Q: The target is a chagasin-domain protein (proteinase inhibitor family I42) from an unclassified Bacillus: MLALLLLLGCTDAREPIDEETPLKSPPGLTISVGEETITPVLGSYSWSYDRGDGTATGEHADSAAPPDLVEGQKVVNVNTNTKVRLNFEIQPAHYQVRIWNSQNDIIRTDNTVVLSGFKGKAIYEVLATWGQGTASYAFALNVKED
The starting design is a 91-residue minibinder: MRLEFKLSEEDKPPVRVYGSEGEVYEIEEAELRFREGDIQAWLLVARYEGEPPKYLGLVVRNGRLINFAPLSEDREEVERRLREKYRRYLR

The two are predicted to dock like this:
Amino acid sequence: MLALLLLLGCTDAREPIDEETPLKSPPGLTISVGEETITPVLGSYSWSYDRGDGTATGEHADSAAPPDLVEGQKVVNVNTNTKVRLNFEIQPAHYQVRIWNSQNDIIRTDNTVVLSGFKGKAIYEVLATWGQGTASYAFALNVKED
Amino acid sequence: MRLEFKLSEEDKPPVRVYGSEGEVYEIEEAELRFREGDIQAWLLVARYEGEPPKYLGLVVRNGRLINFAPLSEDREEVERRLREKYRRYLR
């Protein structure tokens, strides 16, 4: 208690703060699906990179909708008990997960990858936000009956 | 699309805009469209020599550019993208 209190109290945010070097592009994402790992397709993004010398770059890329992006990708089979985890290179401030149908409609939005209530191909879009911008990532899973 | 920005405290929003090949855009108008706390969303009208004006969206926090909607002649498209990007930073 005493040492911890002294550390927290005595260092109350006055260590010289250099901004961490900002990222030049959106962070990577991989997805753990049971024992497998998949790499989603990077979709639309907008990213700014401040160089610290009074200049910055901004880059924007459009993409096809998630159903089109994942067309032709290998699709991992899962059931409602499969563990799915998002592994961001850099943790975003927040993200949401959209589910799309094959007619390019968003049918559900959650803060996790939801498997229950689906049968067959489920198309996911992860939308993530950092202090430097936003990025969309797409992947699909084949949800089998239990 | 890739743009270059120079931060300028005298401008509002505090940036000047350049194309990736050094094209200098004249900012003819700047309108604050959305604001919550320290997050601001600006709509700019930008012109490059002899071309029709285009629209650009900027999301700014504490004088720093944190996101943008790319240049387009379609004002409604830029406003839609700007709103979407701005909303991503709200709690």
Where do they meet?

A: The binder's first strand pairs backbone to backbone with target Ala56, Gly58 and His60. Its sixth strand meets target Ser48, Asp50 and Gly133, and its helix reaches target His94 and Thr129. All structures and outcomes here come from computation, not measurement.

Q: Does L7Y+P14K favour or disfavour binding?

A: It is predicted to do neither. Binder Tyr7, in a loop, keeps leucine's backbone hydrogen bond with target Gly54, adding a bond to target Asp50 and contact with Thr55 for no evident gain. Position 14 makes no lasting contact either way. The starting design remains the parent sequence, against which mutants are compared.

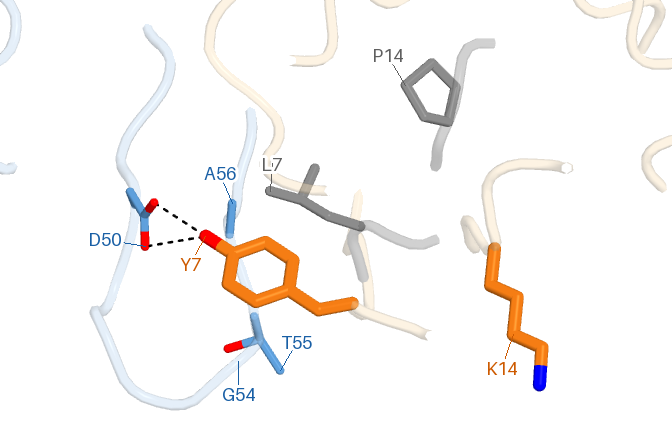
L7Y+P14K with target Asp50, Gly54, Thr55 and Ala56; old side chains are gray, new ones orange and target residues blue. Dashes in these pictures mark polar contacts in a single prediction; the text counts only contacts that most of the models share.

Q: If we swap in L7P+F68L+A69V, does the binder hold on any differently?

A: Yes, its predicted hold is far better, and this becomes the parent sequence. On the sixth strand, binder Leu68 gives up phenylalanine's contact with target His60, stays against Gly58 and Glu59, and gains packing and a backbone hydrogen bond with target Ser46. Binder Pro7 loses the bond to target Gly54, and position 69 stays out of contact. Leucine may let the strand sit closer, but its effect isn't isolated.

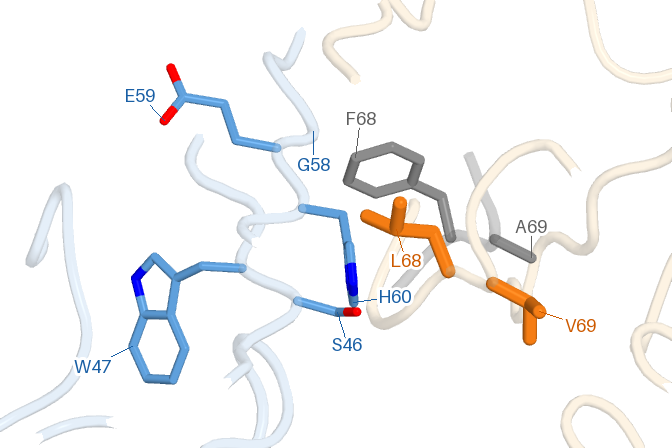
F68L+A69V with target Ser46, Gly58, Glu59 and His60.

Q: Would you expect E29D to loosen the hold?

A: No, the predicted hold is about the same. Neither acidic side chain engages the target from the third strand, and the substitution isn't kept.

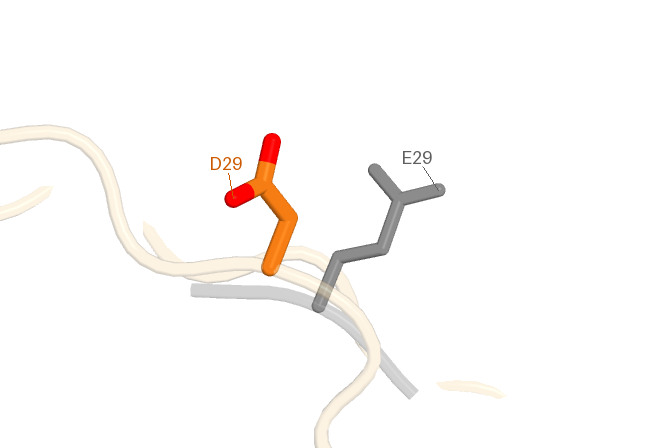
E29D, with no target residue near enough to draw.

Q: In what direction, if any, would R64H+P70Y move binding?

A: Sharply downward in the prediction, with no reliable bound arrangement. In the parent sequence, Arg64 forms a salt bridge with target Asp50, and Pro70 rests against target His60. Histidine, shorter and mostly neutral, probably cannot replace that bridge, though either substitution could be responsible.

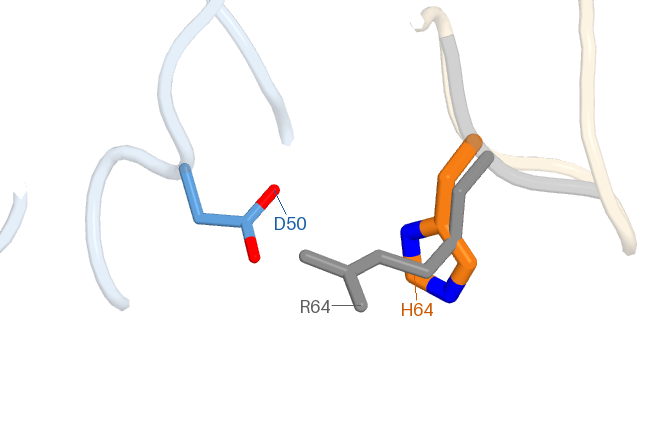
R64H overlaid on the parent sequence's pose, with target Asp50.

Q: What outcome would you anticipate from P7S+R64F?

A: A large predicted decline, and the binder cannot be placed with confidence. Its Pro7 only grazes target Gly54, so losing the positive charge opposite target Asp50 seems the likelier cause.

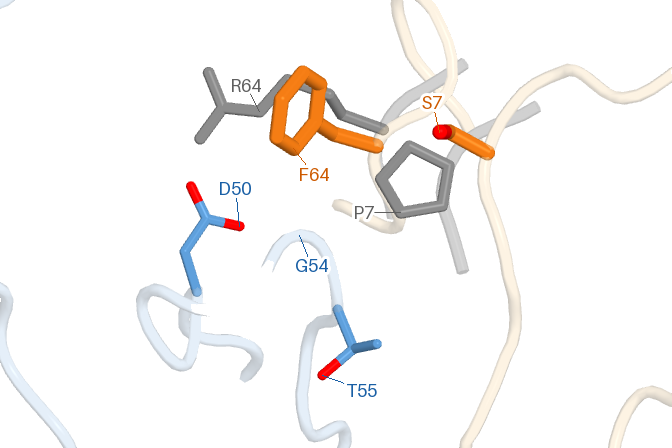
P7S+R64F overlaid on the parent sequence's pose, with target Asp50, Gly54 and Thr55.

Q: Does M1I+L68Y favour or disfavour binding?

A: It strongly disfavours predicted binding, leaving the new contacts uncertain. Binder Met1 bonds to target His60 through its backbone, as isoleucine could. Tyrosine may fit poorly where binder Leu68 meets target Ser46 and Gly58.

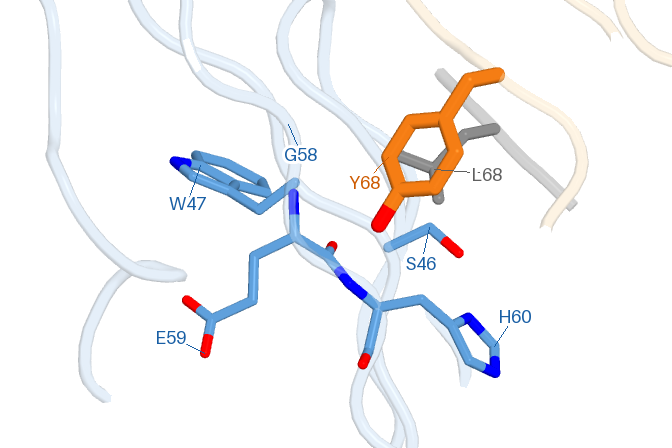
L68Y with target Ser46, Trp47, Gly58, Glu59 and His60.

Q: With I66S, does the binder hold on any differently?

A: Yes, it is predicted to hold on better. Binder Ser66 keeps the sixth strand's backbone pairing with target Gly133 and adds a hydrogen bond to the backbone of target Gly131. A small hydroxyl side chain appears to suit this polar spot better than a branched hydrocarbon. Elsewhere, binder Tyr89 gains contact with target Ile17. I66S joins the parent sequence.

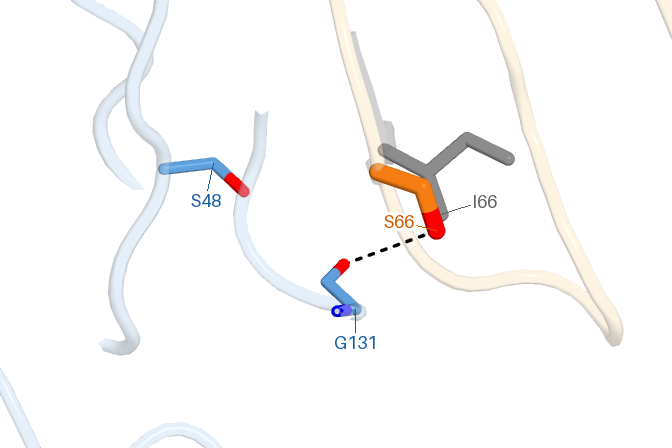
I66S with target Ser48 and Gly131.

Q: Would you expect E4W+P7M+L68R to loosen the hold?

A: Yes, the predicted hold loosens greatly, and no dependable complex emerges. Binder Glu4 and Pro7 make only glancing contacts, whereas Leu68 nestles against target Ser46, Gly58 and Glu59. A long, charged arginine may be hard to accommodate there.

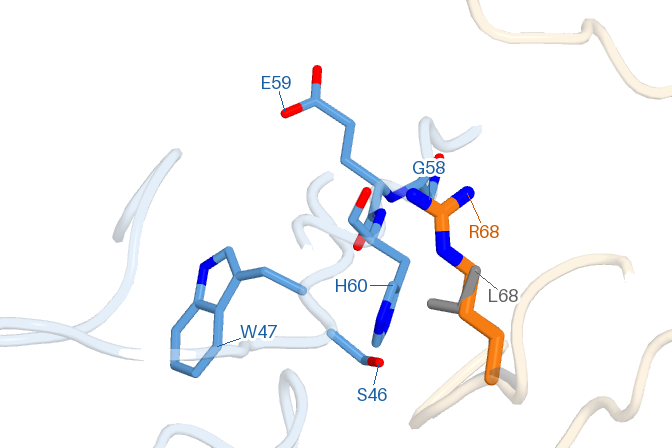
L68R overlaid on the parent sequence's pose, with target Ser46, Gly58 and Glu59.

Q: Which way, if any, would S66I+L68F+R88L move binding?

A: Downward, by prediction. Binder Ile66 loses both of serine's hydrogen bonds, and Phe68 touches more residues but loses the bond to target Ser46. On the helix, Leu88 trades arginine's bond to target Gln96 for contact with target His94. The lost bonds may outweigh the added packing.

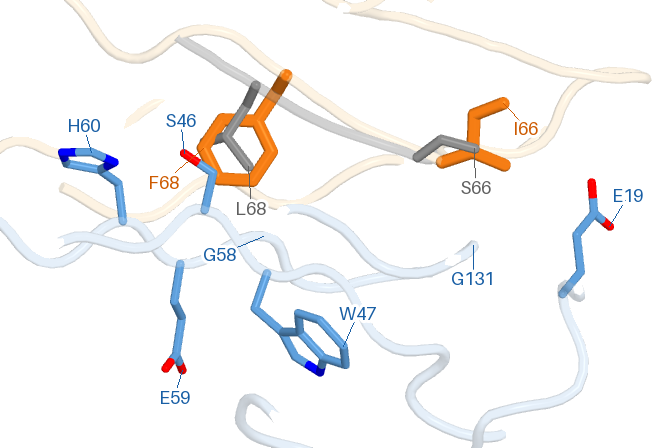
S66I+L68F with target Glu19, Ser46, Trp47, His60 and Gly131.

Q: What would you anticipate from L3V+S66I+L68F?

A: A steep predicted decline, without a trustworthy pose. The same two reversions probably weaken the sixth strand's bonding, while valine may not reach target Gly58 as binder Leu3 does.

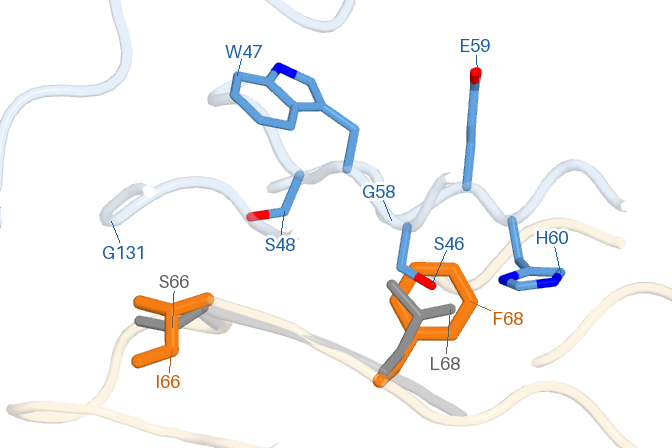
S66I+L68F overlaid on the parent sequence's pose, with target Ser46, Ser48, Gly58 and Gly131.

Q: Does L3Y+L65E+R88F favour or disfavour binding?

A: It heavily disfavours modelled binding, and the placement is unresolved. Binder Leu3, Leu65 and Arg88 lie against target Gly58, Ser48 and Thr129, respectively. Two rings and a carboxylate could disturb any of these contacts.

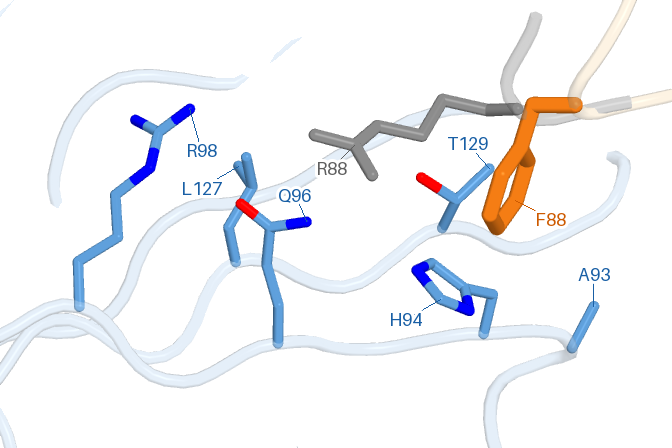
R88F with target His94, Gln96, Arg98 and Thr129.

Q: If we swap in M1F+R64Q, is the hold any different?

A: Yes, it is predicted to weaken. Binder Phe1 keeps the backbone bond with target His60 and adds packing there, but neutral Gln64 only brushes target Asp50. The missing salt bridge plausibly costs more than the ring supplies.

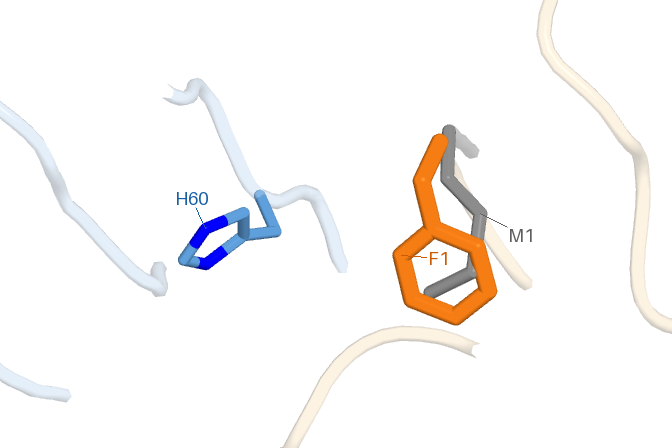
M1F with target His60.

Q: Would you expect L3I to loosen the hold?

A: No, the computed hold is essentially unchanged. Isoleucine preserves both backbone pairing and packing with target Gly58, suggesting either isomer fits. The parent sequence keeps Leu3.

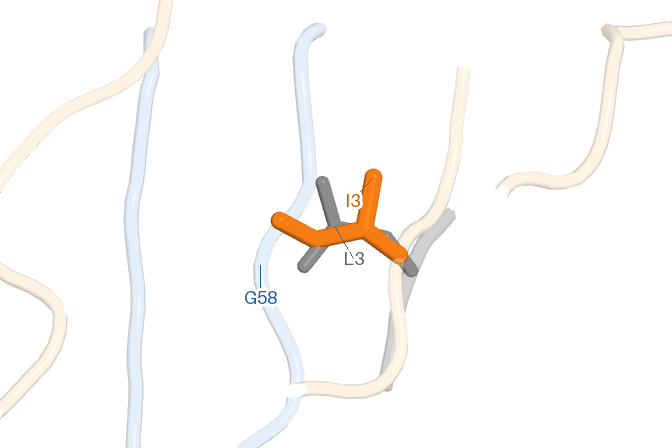
L3I with target Gly58.

Q: In what direction, if any, would L68Y+R88Y move binding?

A: Far downward, as modelled. Binder Tyr68 bonds to the backbone of target Glu59 and His60 but loses the bond to Ser46. Binder Tyr88 spreads over target His94, Leu127, Thr129 and Thr134, giving up the bond to Gln96. The rings may shift the binder, since its Tyr89 also leaves target Ile17.

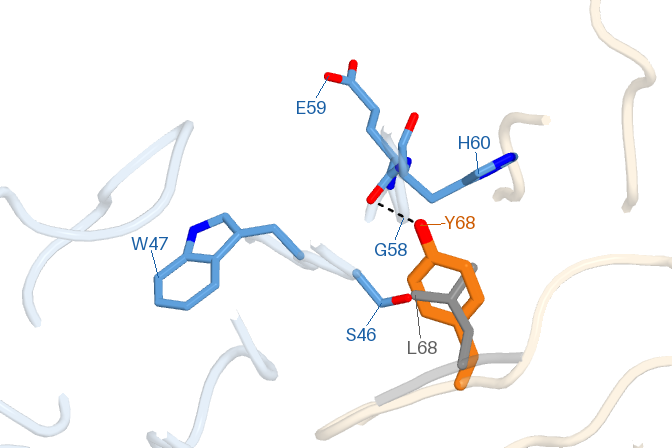
L68Y with target Ser46, Gly58, Glu59 and His60.

Q: What outcome would you anticipate from L65I+P70A?

A: A large computed decline, with no convincing docking. Binder Leu65 packs against target Ser48 and bonds to it through the backbone, which isoleucine's earlier branching might disturb. Alanine also removes the proline ring that meets target His60. Either could matter.

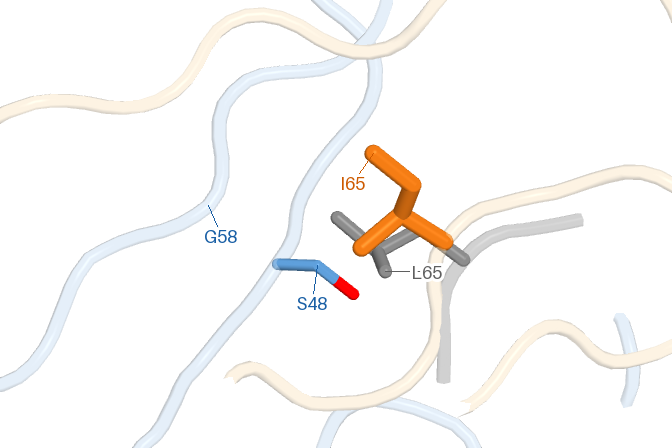
L65I overlaid on the parent sequence's pose, with target Ser48 and Gly58.

Q: Does P14K+R88M favour or disfavour binding?

A: It favours predicted binding, and both substitutions enter the parent sequence. Binder Arg88 bonds to target Gln96 but sits near the like charge of target Arg98. Met88 instead lies against target His94 and Thr134, with a backbone bond to His94. Relief of repulsion is a plausible reason, as binder Lys14 makes no lasting contact, though R88M isn't tested alone.

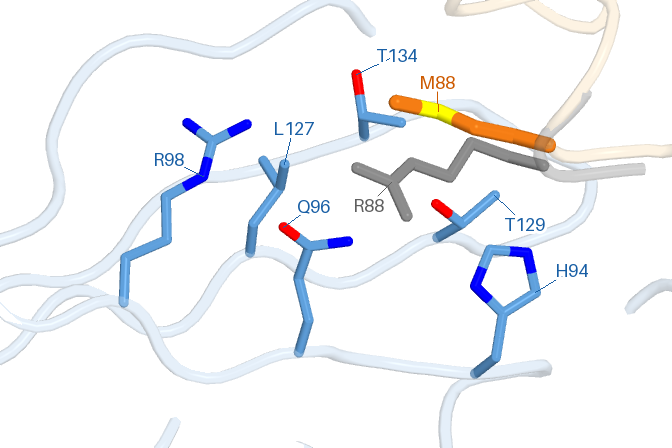
R88M with target His94, Gln96, Arg98 and Thr134.

Q: With L68I+R81A+Y89F, does the binder hold on any differently?

A: Yes, its predicted hold is far poorer. Binder Ile68 loses touch with target Ser46, and Phe89 still meets target Thr129 but lacks the hydroxyl to bond to the backbone of target Trp130. Binder Arg81 only skims target His60, so its removal may matter less.

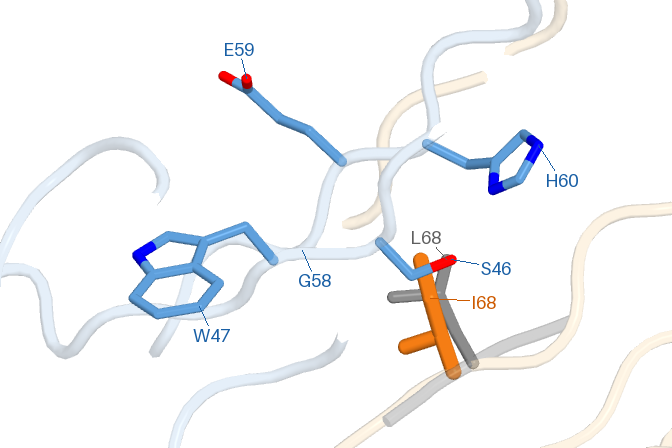
L68I with target Ser46, Gly58, Glu59 and His60.

Q: Would you expect R61K+L65E+L68I to loosen the hold?

A: Yes, greatly, in the prediction. Binder Lys61 loses arginine's contact with target Ile17, and Glu65 scarcely reaches target Ser48. Binder Ile68 keeps the backbone bond to target Ser46 but shifts its packing toward His60. Binder Met88 also loses its contacts, and new hydrogen bonds elsewhere apparently don't compensate.

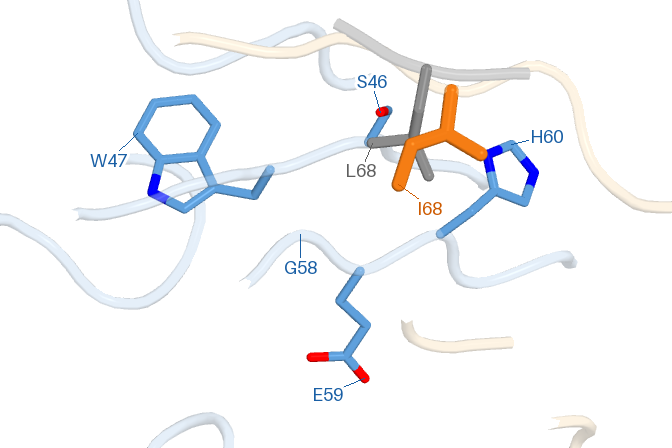
L68I with target Ser46, Trp47, Gly58, Glu59 and His60.

Q: Which design comes out best overall?

A: The one carrying L7P+P14K+I66S+F68L+A69V+R88M, with a confidently modelled interface and far better predicted binding than the start: MRLEFKPSEEDKPKVRVYGSEGEVYEIEEAELRFREGDIQAWLLVARYEGEPPKYLGLVVRNGRLSNLVPLSEDREEVERRLREKYRMYLR

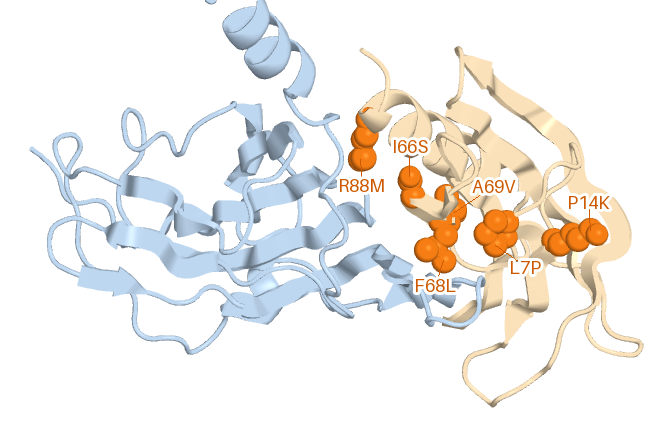
The final complex, with the target pale blue, the binder pale orange and substituted side chains as orange spheres.

Q: What does this target want from a binder?

A: The predictions favour backbone pairing from binder positions 1, 3 and 5 to target His60, Gly58 and Ala56, with leucine or isoleucine at 3. On the sixth strand, they favour Arg64 opposite target Asp50, Leu65 against target Ser48, a small, polar Ser66 by target Gly131, and Leu68 against target Ser46. Beyond it, they favour Pro70 on target His60, a neutral, flexible Met88 beside target His94, and Tyr89 bonding to target Trp130.

They argue against removing the charge at 64, placing an acid at 65, or putting aromatics, arginine or isoleucine at 68. Mutants with rings at 88 also fare poorly. Most of these preferences are inferred from combined substitutions, and only Ser66 shows its predicted benefit in isolation.